# Fitting a helical minibinder to a DUF995 protein

A protein surface that mixes arginines with aromatic and aliphatic side chains poses an awkward chemical problem. Charged groups need water or a polar partner, while nonpolar groups tend to favor burial, and a binder has to accommodate both within a few turns of helix. Here that surface belongs to a DUF995 domain-containing protein from Hyphomicrobiales, and the binder has 88 residues.

Target sequence: MKHSIRDGGRAMSARYRQAAALLALGATLAGPAVAASMPEGELPGGTRVMTPAEIYTLYRDKDWRWSDGAGRMESRDRRFTARVDGENGRAWAEGRWRITWSGRMCLDASWHLDQGVFPNKTCFSHRIGDGTIYQKREPDGVWYVFRHAGGRKSDEARKLVSIEKPTAKTDDPTLASPVTQSPTQ

Starting binder: MPDDPKEKKLVKKVIEAFEKKYGDADLSDPKEREKGLKYFKKMFVKHFLEAKGIKSVSEKGKKVLKEIGRVLFDEYLENIDSIKELLK

Every structure and outcome below is computed, and none has been checked by experiment. Each step edits the working design, meaning the best variant so far, and is compared with it.

## Helix 3 and the N-terminal loop

Should D74Y/E78A be expected to bind worse than the starting design?

Prediction: Yes, far worse. On binder helix 3, D74 forms salt bridges with target R78 and R96, while binder E78 pairs with target R98. Tyrosine and alanine carry no charge, and the variant cannot be placed reliably on the target. Lost charge pairing is a likely cause, though the edits' effects cannot be separated.

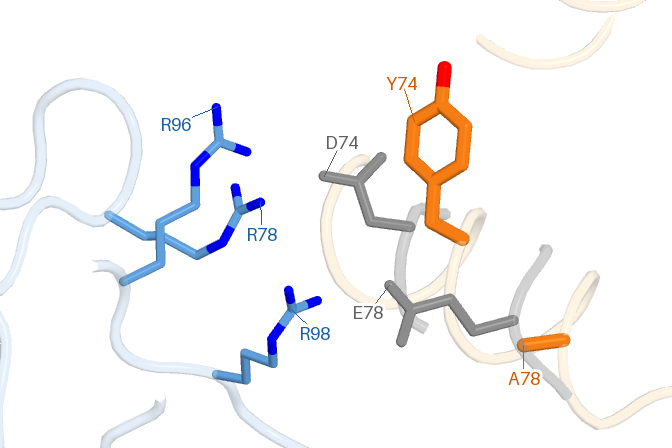
D74Y/E78A near target R78, R96 and R98, with old side chains gray, new ones orange and target residues blue. These views use one predicted model apiece and draw its polar contacts as dashes; the description keeps to bonds found in a majority of the models.

Suppose we swap in D3W/G61M. Is that a predicted upgrade?

Prediction: No, a downgrade. Binder D3, in the N-terminal loop, rests against target R48 and V49, hydrogen bonds to the V49 backbone and pairs with R127. Binder G61, in helix 3, only grazes target D171 and P173. Both replacements add bulk, but the modelled complex is too uncertain to show which causes trouble.

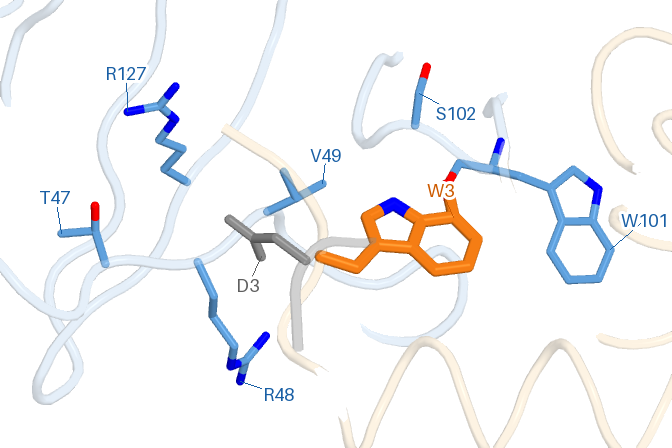
D3W beside target R48, V49 and R127.

Does D74K leave predicted binding unchanged?

Prediction: No, it drops sharply. Lysine puts a positive charge where aspartate pairs with target R78 and R96, and no dependable arrangement emerges. This lone edit shows that binder position 74 matters, probably because the neighboring arginines favor an acid. The starting design stays.

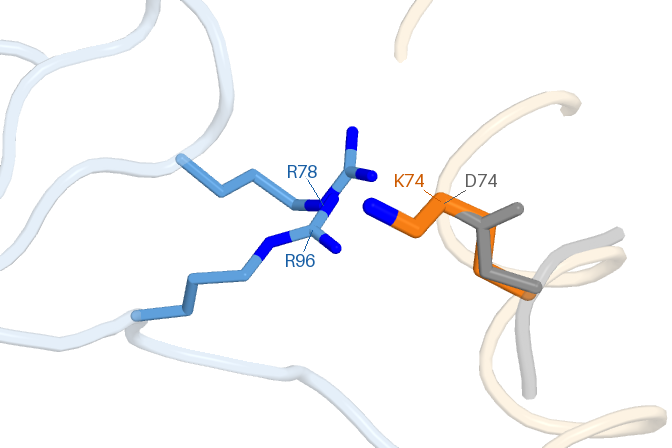
D74K laid onto the earlier design's pose, with target R78 and R96.

## Helices 2 and 3

Is F48Y/R70E expected to bind worse than the working design?

Prediction: No, far better. Binder R70, on helix 3, holds a positive charge close to target R78, and glutamate turns that encounter into a salt bridge. On helix 2, binder F48 only brushes target A53 and T174, whereas Y48 settles against A53. Binder I83 also gains contact with target W101. Both edits enter the working design.

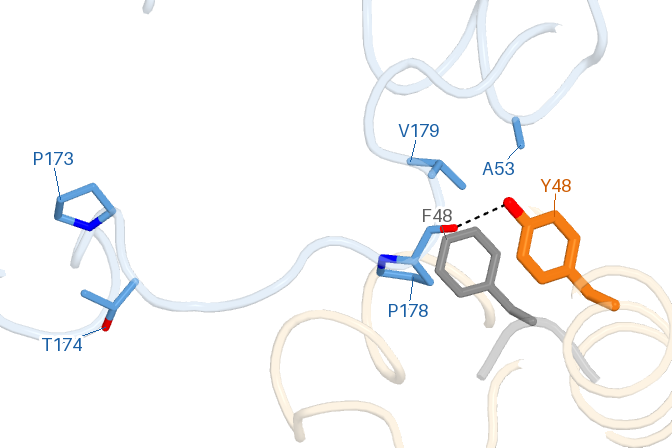
F48Y with target A53, P173 and T174.

Would reverting with Y48F be an upgrade for modelled binding?

Prediction: No, more of a wash. With binder E70 present, either ring lies against target A53, so the hydroxyl seems dispensable. The reversal also isolates R70E as the source of the previous gain. The working design keeps Y48.

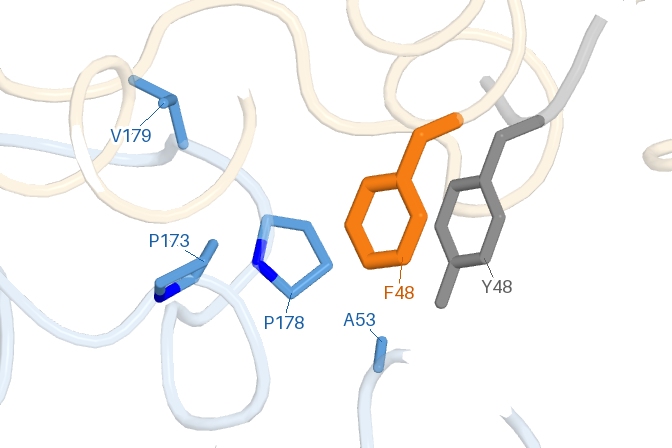
Y48F with target A53, P173 and P178.

## Around target Y56 and R78

Does computed binding stay the same with V11I/V71W?

Prediction: No, it falls a long way. Binder position 11, in helix 1, touches target W101 as either valine or isoleucine. On helix 3, binder V71 nestles among target Y56, R78 and I99. Tryptophan keeps those neighbors and reaches target W97, but the binder shifts, its D3 leaving target V49 and its D74 losing target R96. Crowding by the large ring is plausible, though neither edit is tested alone.

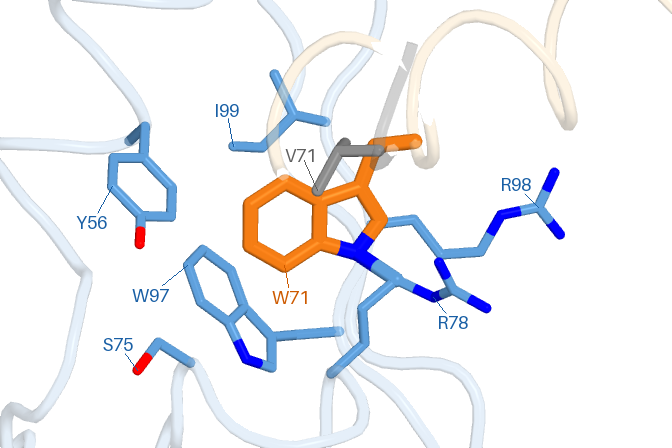
V71W among target Y56, R78, W97 and I99.

Should we expect E67N to weaken binding?

Prediction: Yes, greatly. Binder E67, on helix 3, lies against target Y56, hydrogen bonds to it and forms a salt bridge with target R60. The shorter, neutral asparagine keeps the Y56 interactions but loses the bridge, and binder V71 slips off Y56. New contacts from binder loop residues I54, V57 and S58 to target P173 or T170 do not compensate, suggesting that charge and reach matter here.

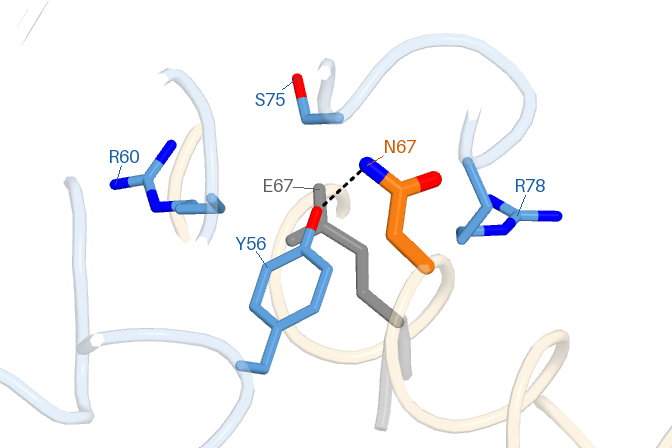
E67N beside target Y56 and R60.

Suppose the binder carries L65F/E67H. Would predicted binding improve?

Prediction: No, this is a large downgrade. Binder L65, also on helix 3, has no consistent target partner, while histidine at 67 removes the acid that pairs with target R60. The result fits the previous step, but the variant's placement is uncertain and the phenylalanine may contribute.

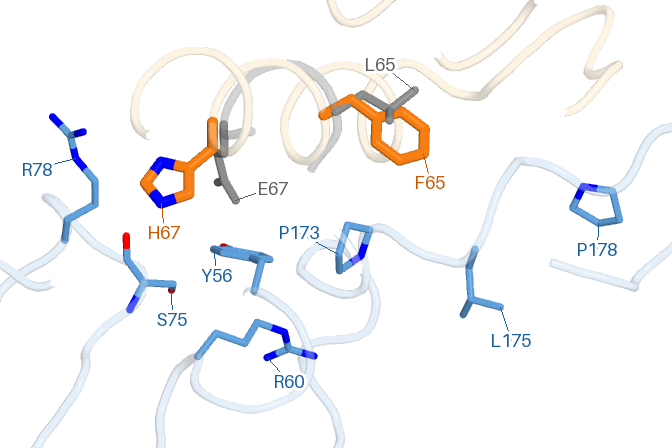
L65F/E67H with target Y56, R60 and P173.

Does M1Y/V71P leave modelled binding where it is?

Prediction: No, it goes down steeply. Binder M1, at the tip of the N-terminal loop, only skims target V49, W101 and S102, whereas binder V71 sits against target Y56, R78 and I99. Proline lacks a backbone amide hydrogen and could distort helix 3. That remains an inference, since the edits come together and yield no trustworthy complex.

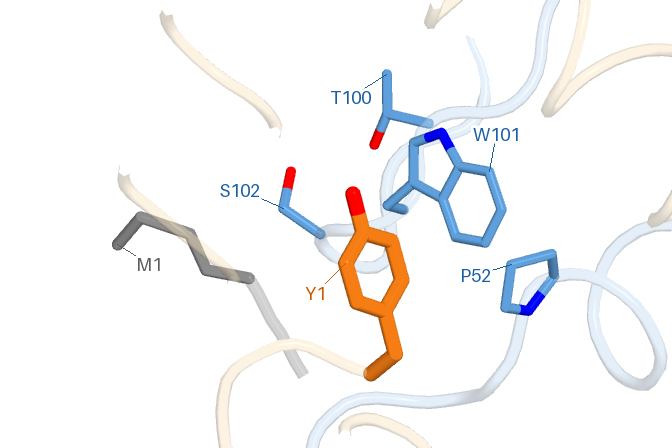
M1Y laid onto the earlier design's pose, near target P52, W101 and S102.

Is D74A/E78W predicted to bind less well than the working design?

Prediction: Yes, much less well. The binder acids facing target R78, R96 and R98 give way to a methyl group and a bulky ring, and no convincing docking remains. As in the first step, neutralizing this pair fares badly, which points to charge as the shared cause.

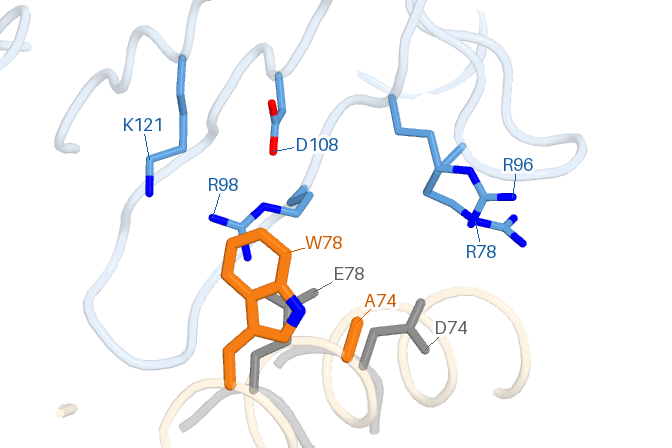
D74A/E78W facing target R78, R96 and R98.

Would swapping in I68M count as a predicted upgrade?

Prediction: No, a major downgrade. Binder I68, on helix 3, presses against target A53 and Y56. Methionine touches the same residues, although the binder moves, so the contacts alone do not explain the loss. Perhaps branched isoleucine holds a fit that flexible methionine cannot. The working design still carries just F48Y/R70E.

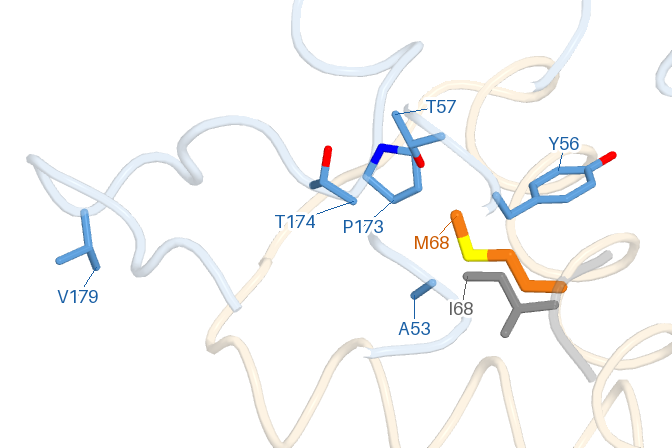
I68M next to target A53, Y56 and T57.

## Around target W101 and R60

Is predicted binding unaffected by D3E/F44Y?

Prediction: No, it goes up. The longer E3 in the binder's loop still touches target V49, but gives up the backbone hydrogen bond and its contacts with target R48 and R127. On helix 2, binder F44 has no stable target contact, and Y44 just grazes target A53.

The binder repositions, bringing its V64 against target R60 and letting its E75 hydrogen bond to the backbone of target W101. There are apparent costs: binder K63 approaches the like-charged R60, binder Y48 leaves A53, and binder E70 loses its bridge to target R78. This mixed picture gives no clear cause, and both edits carry forward.

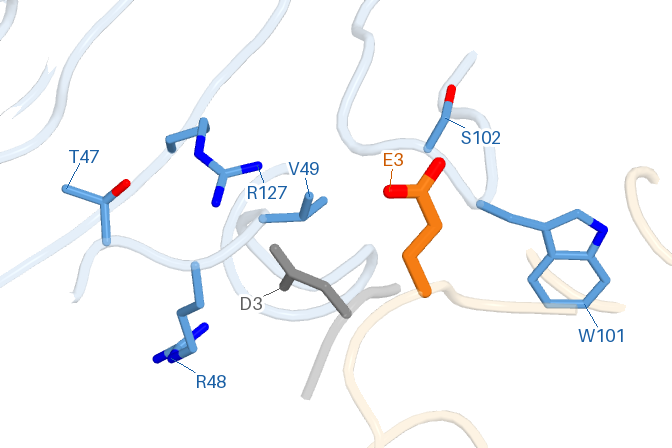
D3E near target R48, V49 and R127.

Should V11L be expected to lower binding?

Prediction: No, it stays about the same. Leucine preserves this helix 1 contact with target W101. As the pose shifts, binder I15 and F40 reach that tryptophan and binder E3 pairs with target R127, while binder P2 leaves W101 and binder E75 loses its hydrogen bond to the W101 backbone. The changes may cancel, and V11 stays.

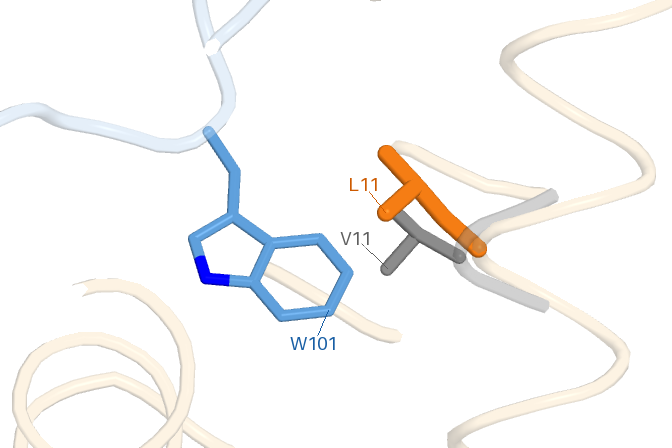
V11L at target W101, with the old binder laid onto the new pose.

Suppose we introduce M1V/V64W. Is that an upgrade in computed binding?

Prediction: No, a steep downgrade. Binder position 1 stays marginal as valine. On helix 3, binder V64 contacts target R60, and tryptophan extends to target T57 too. Binder E3 pairs with target R127, and the backbone of binder L72 gains a hydrogen bond to target W101 as binder E75 loses its own. These contacts do not account for so large a drop, though bulk at 64 is a possible cause. Neither edit is kept.

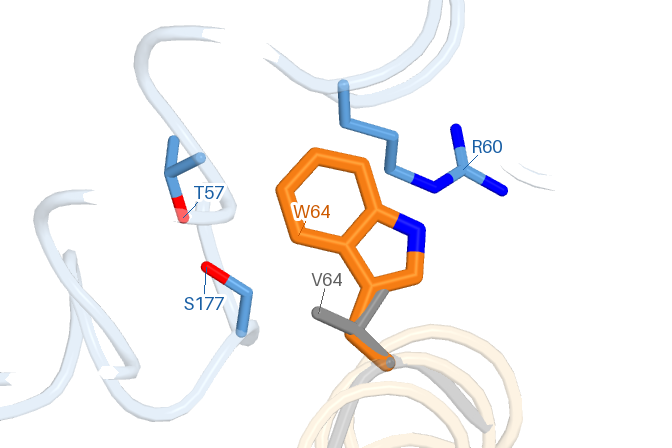
V64W by target T57 and R60, with the old binder laid onto the new pose.

Does L72V leave expected binding as it is?

Prediction: No, it rises. Binder L72, on helix 3, lies against target P52, while the smaller valine meets both P52 and W101. Binder I15 also reaches W101, and binder Y48 returns to target A53. A shorter side chain may let the surfaces fit more snugly. The gain comes even though binder E3 leaves target V49, binder D74 loses target R96 and binder K60 nears the positive target R60. V72 joins the working design.

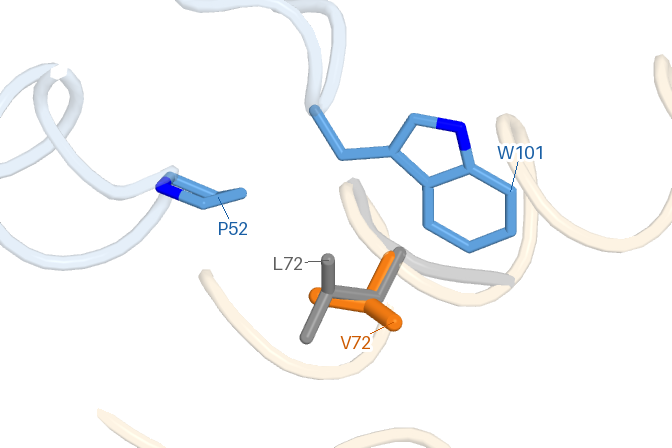
L72V at target P52 and W101, with the old binder laid onto the new pose.

Is K60H predicted to bind worse than the working design?

Prediction: No, about the same. Binder K60, on helix 3, touches target D171 but sits near the like charge of target R60. Histidine makes only glancing contact with target R60 and P178. Reduced repulsion may offset the lost D171 contact, and the lysine stays.

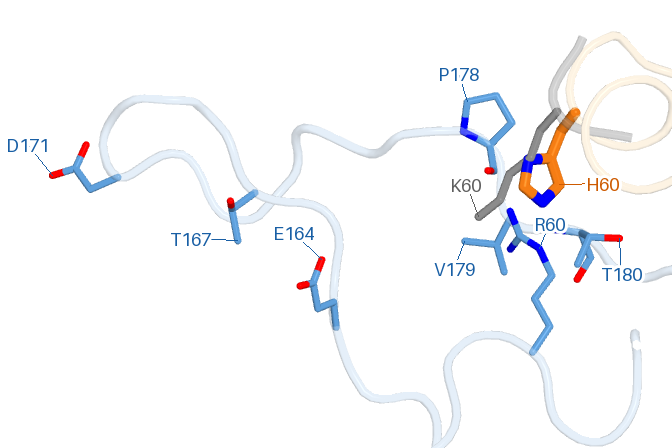
K60H with target R60, D171 and P178.

## The whole interface

The best design overall carries D3E/F44Y/F48Y/R70E/L72V. It has a confidently modelled interface and is predicted to bind far better than the start.

Final binder: MPEDPKEKKLVKKVIEAFEKKYGDADLSDPKEREKGLKYFKKMYVKHYLEAKGIKSVSEKGKKVLKEIGEVVFDEYLENIDSIKELLK

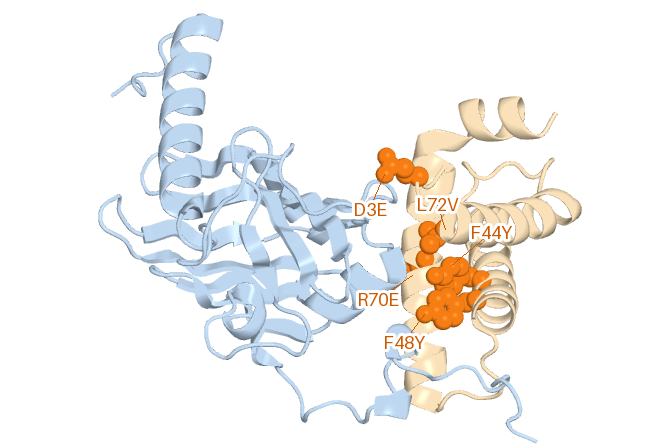
The final complex, with the target pale blue, the binder pale orange and side chains that differ from the start as orange spheres.

The predictions favor a binder whose helix 3 presents acids to the target's arginines: E67 toward target R60, and D74 toward target R78. At binder position 70, glutamate is much preferred to arginine, perhaps mostly because it removes repulsion, since its salt bridge does not persist. An acid at binder position 78 may help too, but it is never changed alone.

The same helix supplies compact, branched nonpolar side chains: I68 against target A53 and Y56, V71 against target Y56 and I99, and V72 against target P52 and W101. Binder V11, I15, E75 and I83 also gather around that tryptophan. There is some freedom elsewhere in the binder, with leucine tolerated at 11, phenylalanine at 48 and histidine at 60.

The predictions argue against removing the binder's acids at 67 and 74, and against methionine at 68. Less directly, from paired edits, they disfavor tryptophan at 64 or 71 and proline at 71. On this surface, matching charge and shape appears to count for more than reaching additional target residues.